The binder covers a largely hydrophobic surface of a bacterial DUF6471 domain-containing protein, where helices and neighbouring loops present leucine, isoleucine, valine, alanine and phenylalanine side chains, along with some polar groups.

Target sequence: MLIPCALSDAAIRIQATSAALLRSELAQRGITYKMLAERLNERRPGAETETTIKLKMSRGSFQAAFLFECLDAIGAETVMVPVRTLLQEGR

Starting design, a minibinder of 67 residues: SNEYGGLSPEEKRERFFEVSDNELKGLFLVFTALRSPQTSEEQKVRLREFAPEITEEAIAQMIAILQ

Structure prediction before any mutation:
């Protein structure tokens, strides 16, 4: 198993890092949660709202499929992983 | 058999969900970080300890999903 199945320190770091990555990519592109919701709904009507995205970004518990769909919707072909968050450097 | 040549995007997503969601996110994060020139060699060692084995099948699944 590459990653523990139980809620663990690793799972918490993965959730936090996924949210931080997506927030950073949106910020770099000037894409608000409202704009992201609009892009996702163009691909799949009724998929998300500004509110549901805000909750997902605050929790980091969204599914990998959501992460990948968002990155595709904003045109992110390469992304910067916040490695410091993933490895818990500086803690 | 037609299994190896017939997988649709939906079937690839289904294989994706057979791996735990956190494992898939973790594979994506580690794989992407290992390819980044901003990641130091010390960080690469720690990333591999975080996700110690990346199989050819896991890599293939990730590539298929990212396309």
């Amino acid at each position: 198993m590459l990653i523990p199945c139980a809620l663990s320190d690793a799972a918490i770091r993965i959730q936090a890092t996924s949210a931080a990555l997506l927030r950073s990519e949106l910020a770099q592109r000037g894409i608000t949660y409202k704009m992201l919701a609009e892009r996702l709904n163009e691909r799949r009507p009724g998929a998300e709202t500004e509110t549901t995205i805000k909750l997902k970004m605050s929790r980091g518990s969204f599914q990998a499929a959501f992460l990948f769909e968002c990155l595709d919707a904003i045109g992110a072909e390469t992304v910067m992983v916040p490695v410091r968050t993933l490895l818990q450097e500086g803690r | 058999s037609n299994e190896y040549g017939g997988l649709s995007p939906e079937e690839k997503r289904e294989r994706f969900f057979e791996v735990s969601d956190n494992e898939l996110k973790g594979l994506f994060l580690v794989f992407t970080a290992l390819r980044s020139p901003q990641t130091s060699e010390e960080q690469k060692v720690r990333l591999r300890e975080f996700a110690p084995e990346i199989t050819e099948e896991a890599i293939a699944q990730m590539i298929a999903i990212l396309q």

None of these binders has been made or assayed; all structures and outcomes are computed.

The binder's first helix lays L24, F28 and L29 against this surface, while its D21 and K25 hydrogen-bond to the target's backbone. Its second helix adds Q43, R46, L47 and F50. Each mutant is made from the current lead, which at first is the starting design.

What happens with F17->W + L29->N + T39->R?

Result: The mutant is predicted to bind far more weakly, and no reliable complex emerges. Binder F17 has no lasting contact and T39 only grazes target V83, whereas L29 rests against target I14, T17, V81 and L86. A polar amide in that greasy patch is the likeliest culprit, though it is not tested alone.

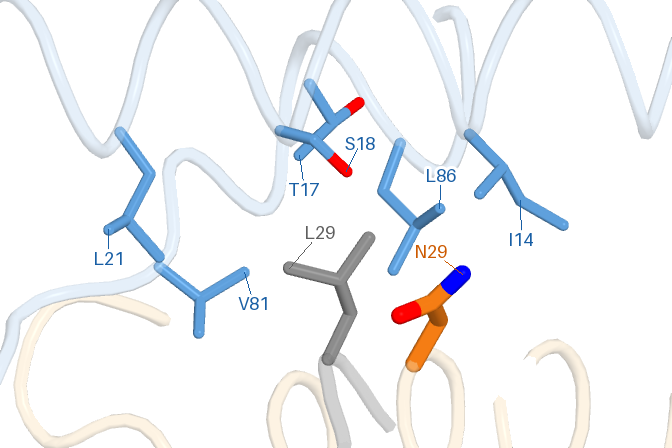
L29->N is overlaid on the earlier pose, with the old side chain gray, the new one orange, and target residues including I14, T17, V81 and L86 blue. These views use one predicted model apiece and draw its polar contacts as dashes; a bond that most other predictions lack is treated as absent in the text.

How does E23->L + L27->K + L29->E, all in the first helix, fare?

Result: It underperforms badly in silico and cannot be placed with confidence. Binder E23 and L27 make no consistent contact, so suspicion falls on position 29. Burying a glutamate there would mean stripping water from a charge with little in return.

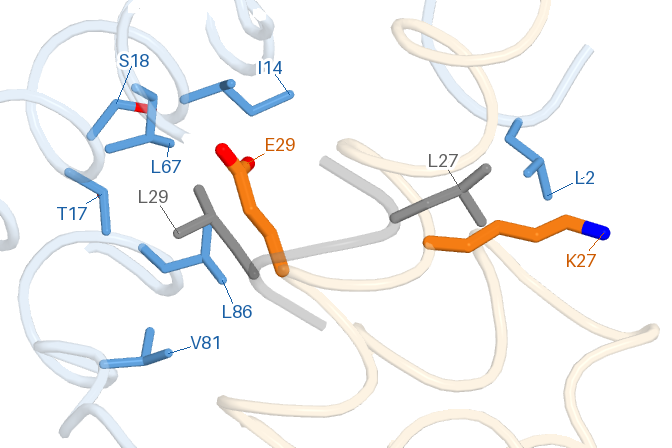
L29->E and L27->K are overlaid on the earlier pose, with target L2, I14, T17, V81 and L86.

What does F28->M do on its own?

Result: This is a poorer predicted binder, with an uncertain binding position. The binder's F28 ring sits against target L67, F68 and L71. Methionine is also hydrophobic, but its thin, flexible chain probably cannot stand in for that broad, rigid face.

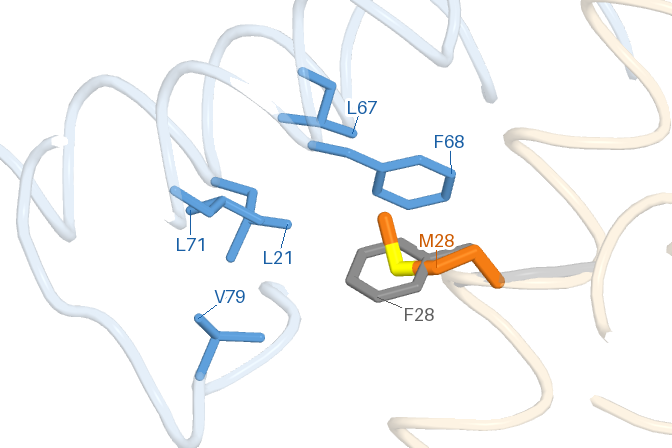
F28->M is shown among target L21, L67, F68, L71 and V79.

And L27->K by itself?

Result: The substitution is predicted to be harmless, but is not kept. Neither side chain engages the target steadily, although binder L24 loses touch with target F68. This suggests that L27->K is not what sinks the earlier triple mutant.

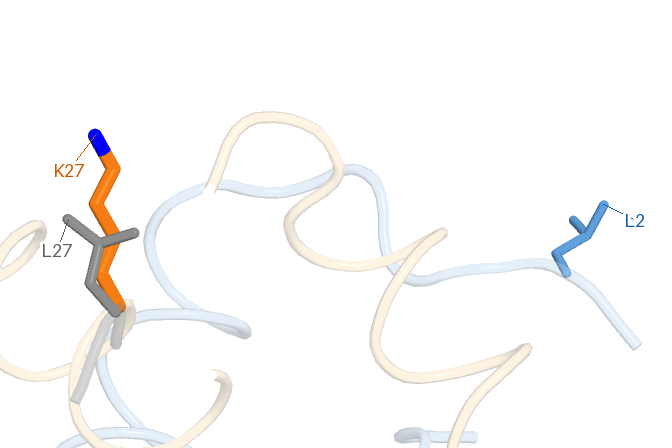
L27->K is shown with target L2.

What if three neighbours change together, as L27->W + F28->L + L29->K?

Result: Much weaker binding is predicted, without a trustworthy pose. The binder gives up the ring facing target L67, F68 and L71, and puts a charge where leucine meets target I14 and V81. Either could be costly, and their effects cannot be separated here.

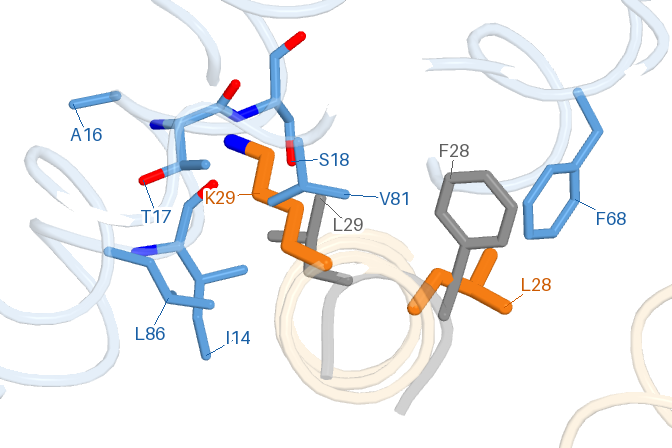
L29->K and F28->L are overlaid on the earlier pose, with target I14, T17, F68, V81 and L86.

Where does F16->Y + D21->I + A33->G take us?

Result: To a far poorer predicted binder with no dependable placement. Binder F16 has no stable contact, but D21 touches target Q63 and A64 and hydrogen-bonds to the latter's backbone, which an isoleucine side chain cannot do. Glycine removes the methyl group by which binder A33 meets target V81, and may also loosen the helix.

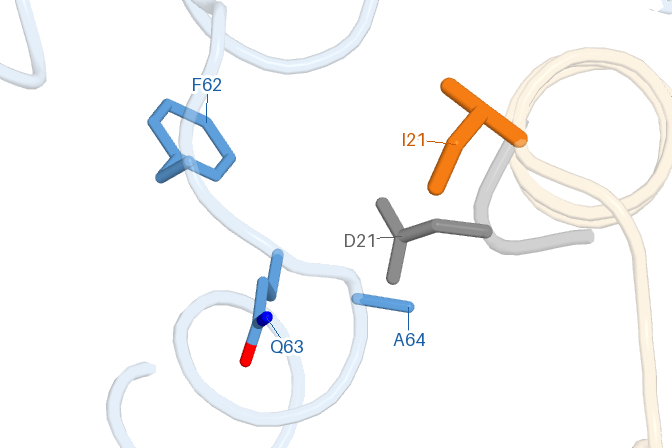
D21->I is overlaid on the earlier pose beside target F62, Q63 and A64.

What would you expect from F31->A, in the first helix?

Result: The mutant is predicted to bind much more tightly and becomes the current lead, so A31 is carried forward. Neither residue makes a steady contact, and the one gain is a hydrogen bond from binder K25 to the backbone of target G60. Removing the ring may let the helix settle better, but the contacts do not explain so large an effect.

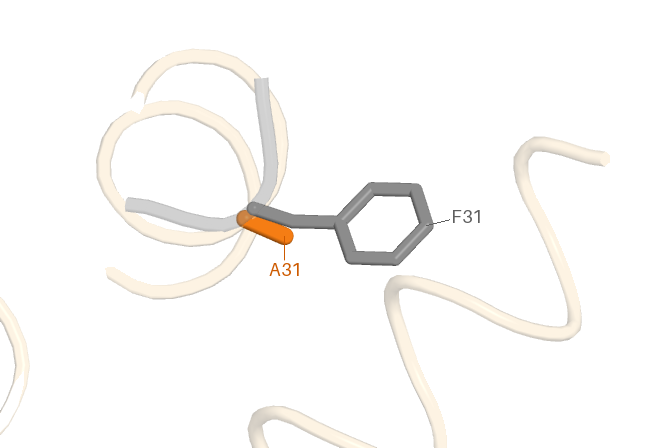
F31->A is shown, with no target residue near enough to draw.

How about the conservative set F28->L + R46->K + E53->D?

Result: It is predicted to be very harmful. Binder L28 still meets target L67 and F68 but misses L71. In the binder's second helix, K46 keeps the salt bridge to target E89 but loses arginine's hydrogen bond to the backbone of target L87, and D53 no longer brushes target S8 and A10. Elsewhere, binder N22 leaves target I14 while binder L66 finds target F68. The shorter side chains plausibly add up to a looser fit.

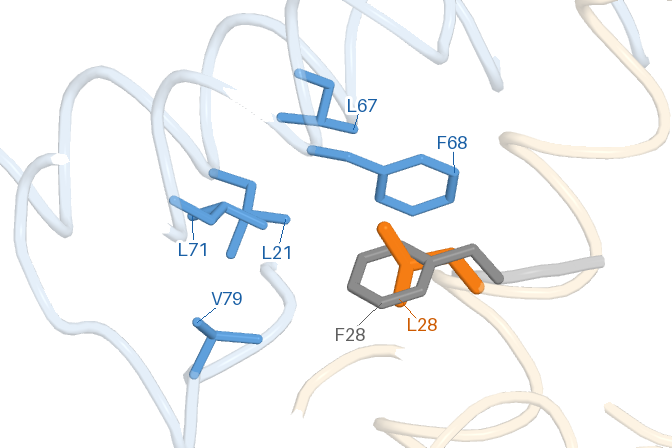
F28->L is shown among target L21, L67, F68, L71 and V79.

Does K44->R, in the second helix, make a difference?

Result: Predicted binding is about the same, and the current lead stands. The positive charge is preserved, and neither side chain has a lasting partner on the target.

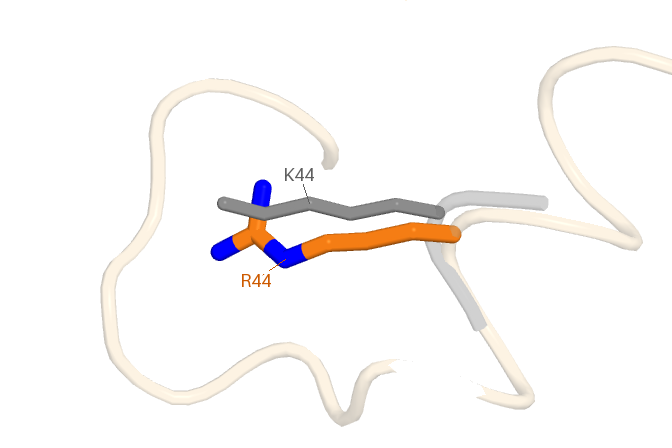
K44->R is shown, with no target residue within drawing range.

What follows from F28->W?

Result: The mutant underperforms in silico by a wide margin. Yet tryptophan retains target L67, F68 and L71 and reaches L21 and V79 as well, so lost contacts cannot be the explanation. Perhaps the larger ring fits awkwardly in this particular design.

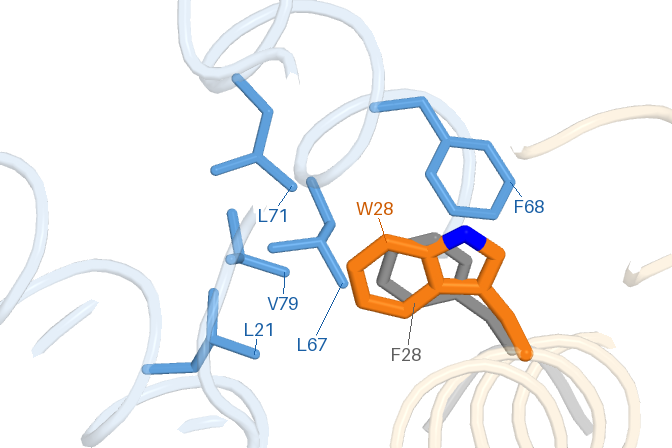
F28->W is shown among target L21, L67, F68, L71 and V79.

How does the interface respond to L24->K + A33->G + E53->R?

Result: The mutant is predicted to bind much more weakly, and it shifts on the target. Where binder L24 lies against target A64 and F68, lysine merely skims A64. Binder G33 only grazes target V81 and V83, and binder Q43 loses target L87. A new salt bridge from binder R53 to target D9 apparently cannot repay the lost packing.

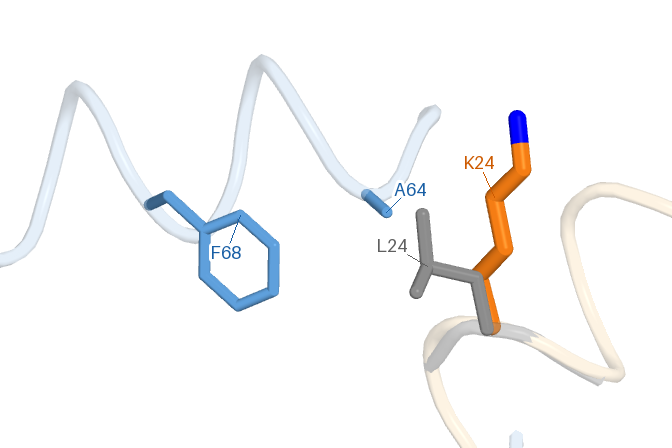
L24->K is shown beside target A64 and F68.

What about K25->V + F50->T + E53->F?

Result: This is a much poorer predicted binder, with no convincing complex. Valine cannot make binder K25's hydrogen bonds to the backbone of target G60 and F62, and threonine is too small to replace binder F50 across target A10, R13, I14 and L86. Both branch near the backbone, which helices disfavor. Position 53 has little contact to lose, but no substitution is isolated.

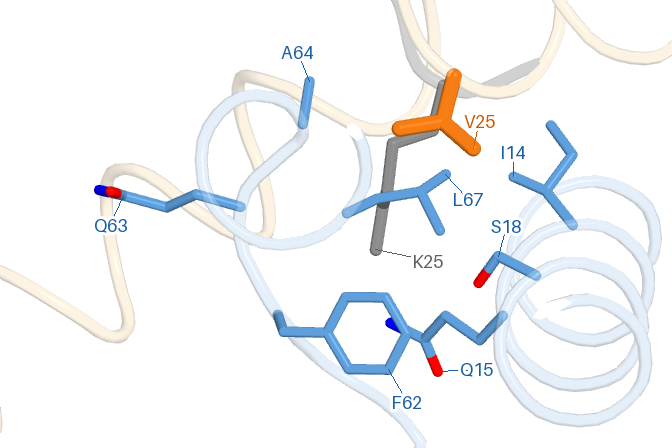
K25->V is shown with target I14, S18, F62, A64 and L67.

What is the effect of N22->K?

Result: It is predicted to be harmful. From the first helix, binder N22 touches target A11 and I14, while lysine keeps only A11. The compact, neutral amide seems to suit this nonpolar spot better than a long, charged chain.

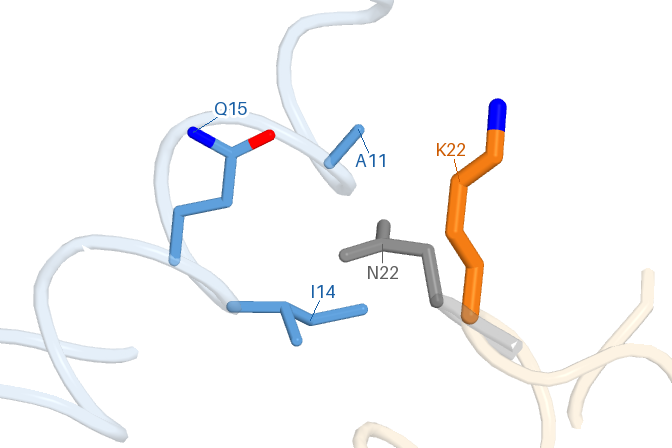
N22->K is shown beside target A11, I14 and Q15.

And D21->Y?

Result: Predicted binding is far weaker, and the pose becomes unreliable. A bulky ring replaces the small carboxylate that hydrogen-bonds to the backbone of target A64. Together with the mutant containing D21->I, this suggests the site needs a short hydrogen-bond acceptor.

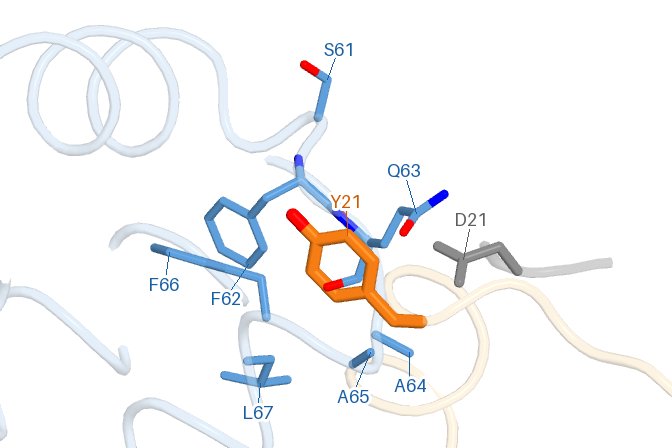
D21->Y is overlaid on the earlier pose beside target S61 through L67.

How does K25->M compare with the current lead?

Result: The two perform about equally in silico, and the substitution is not adopted. Methionine forfeits lysine's hydrogen bonds but keeps target I14 and A64 and adds packing with S18, F62 and L67. Binder D21 stops packing against target A64. The hydrophobic gain appears to balance the losses.

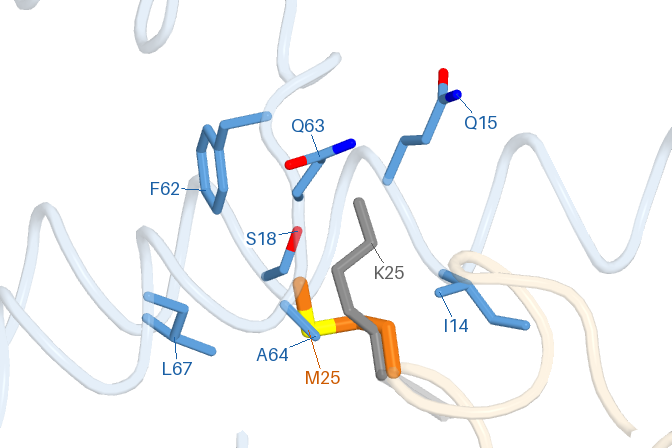
K25->M is shown with target I14, S18, F62, A64 and L67.

What do you make of K25->L + Q38->E + A64->E?

Result: The mutant is predicted to bind more weakly. Binder L25 meets target A64 and L67, but loses target I14 and the backbone hydrogen bonds. The binder's loop residue 38 stays against target M80, and its own residue 64 has no steady contact either way. Branched leucine may lack the reach of lysine or methionine, though the added negative charges could also matter.

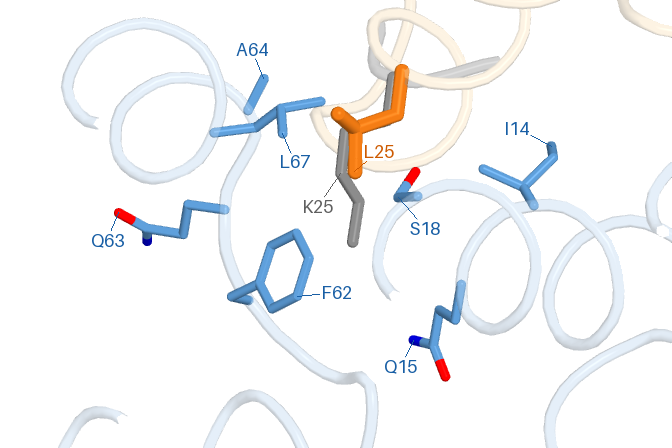
K25->L is shown with target I14, S18, F62, A64 and L67.

What happens with K25->M + F28->W + I59->R?

Result: The mutant outperforms the current lead in silico and replaces it. Binder M25 lies against target I14, S18, F62, A64 and L67. One helical turn away, W28 meets target L21, L67, F68 and L71, this time without V79. Binder I54 takes over target I14 from binder F50, and binder L24 loses target F68. Singly, K25->M is predicted to be harmless and F28->W very harmful, so methionine may let the large ring seat differently. However, I59->R, in the second helix, is never tried alone and may contribute despite making no steady contact.

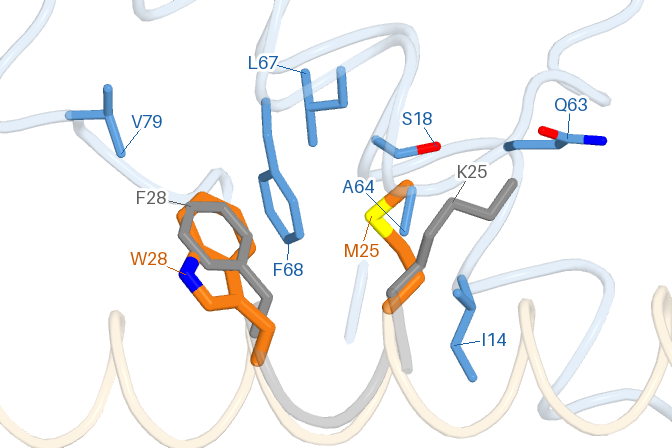
K25->M and F28->W are shown with target I14, S18, A64, L67, F68 and V79.

The best design overall thus carries K25->M + F28->W + F31->A + I59->R. It is a far better predicted binder than the start, and its interface is modelled with confidence.

Final sequence: SNEYGGLSPEEKRERFFEVSDNELMGLWLVATALRSPQTSEEQKVRLREFAPEITEEARAQMIAILQ

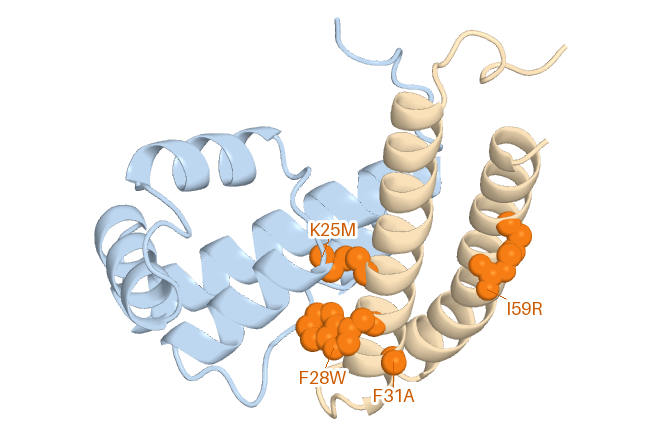
The whole final complex is shown with the target pale blue, the binder pale orange, and side chains that differ from the start as orange spheres.

So what does this target want from a binder? The predictions favor a hydrophobic face on the first helix: leucine at 29 against target I14, T17, V81 and L86, leucine at 24 against target A64, and an aromatic ring at 28 against target L67, F68 and L71. Tryptophan is favored there only in the company of binder M25 and R59. Position 25 suits a long, unbranched side chain, either lysine for hydrogen bonds or methionine for packing. Nearby, the predictions prefer the binder's short, polar D21 and N22, and alanine over phenylalanine at 31. In the second helix they support keeping R46 and F50, which meet target L87 and L86 respectively, though that evidence comes from combined substitutions.

They disfavor a bulky residue at binder position 21, lysine at 22 and loss of the ring at 28. Mutants with polar or charged residues at 24 or 29, or glycine at 33, also fare poorly in silico, always alongside other changes. Judge each side chain in the context of its design, since extra contacts alone do not ensure tighter predicted binding.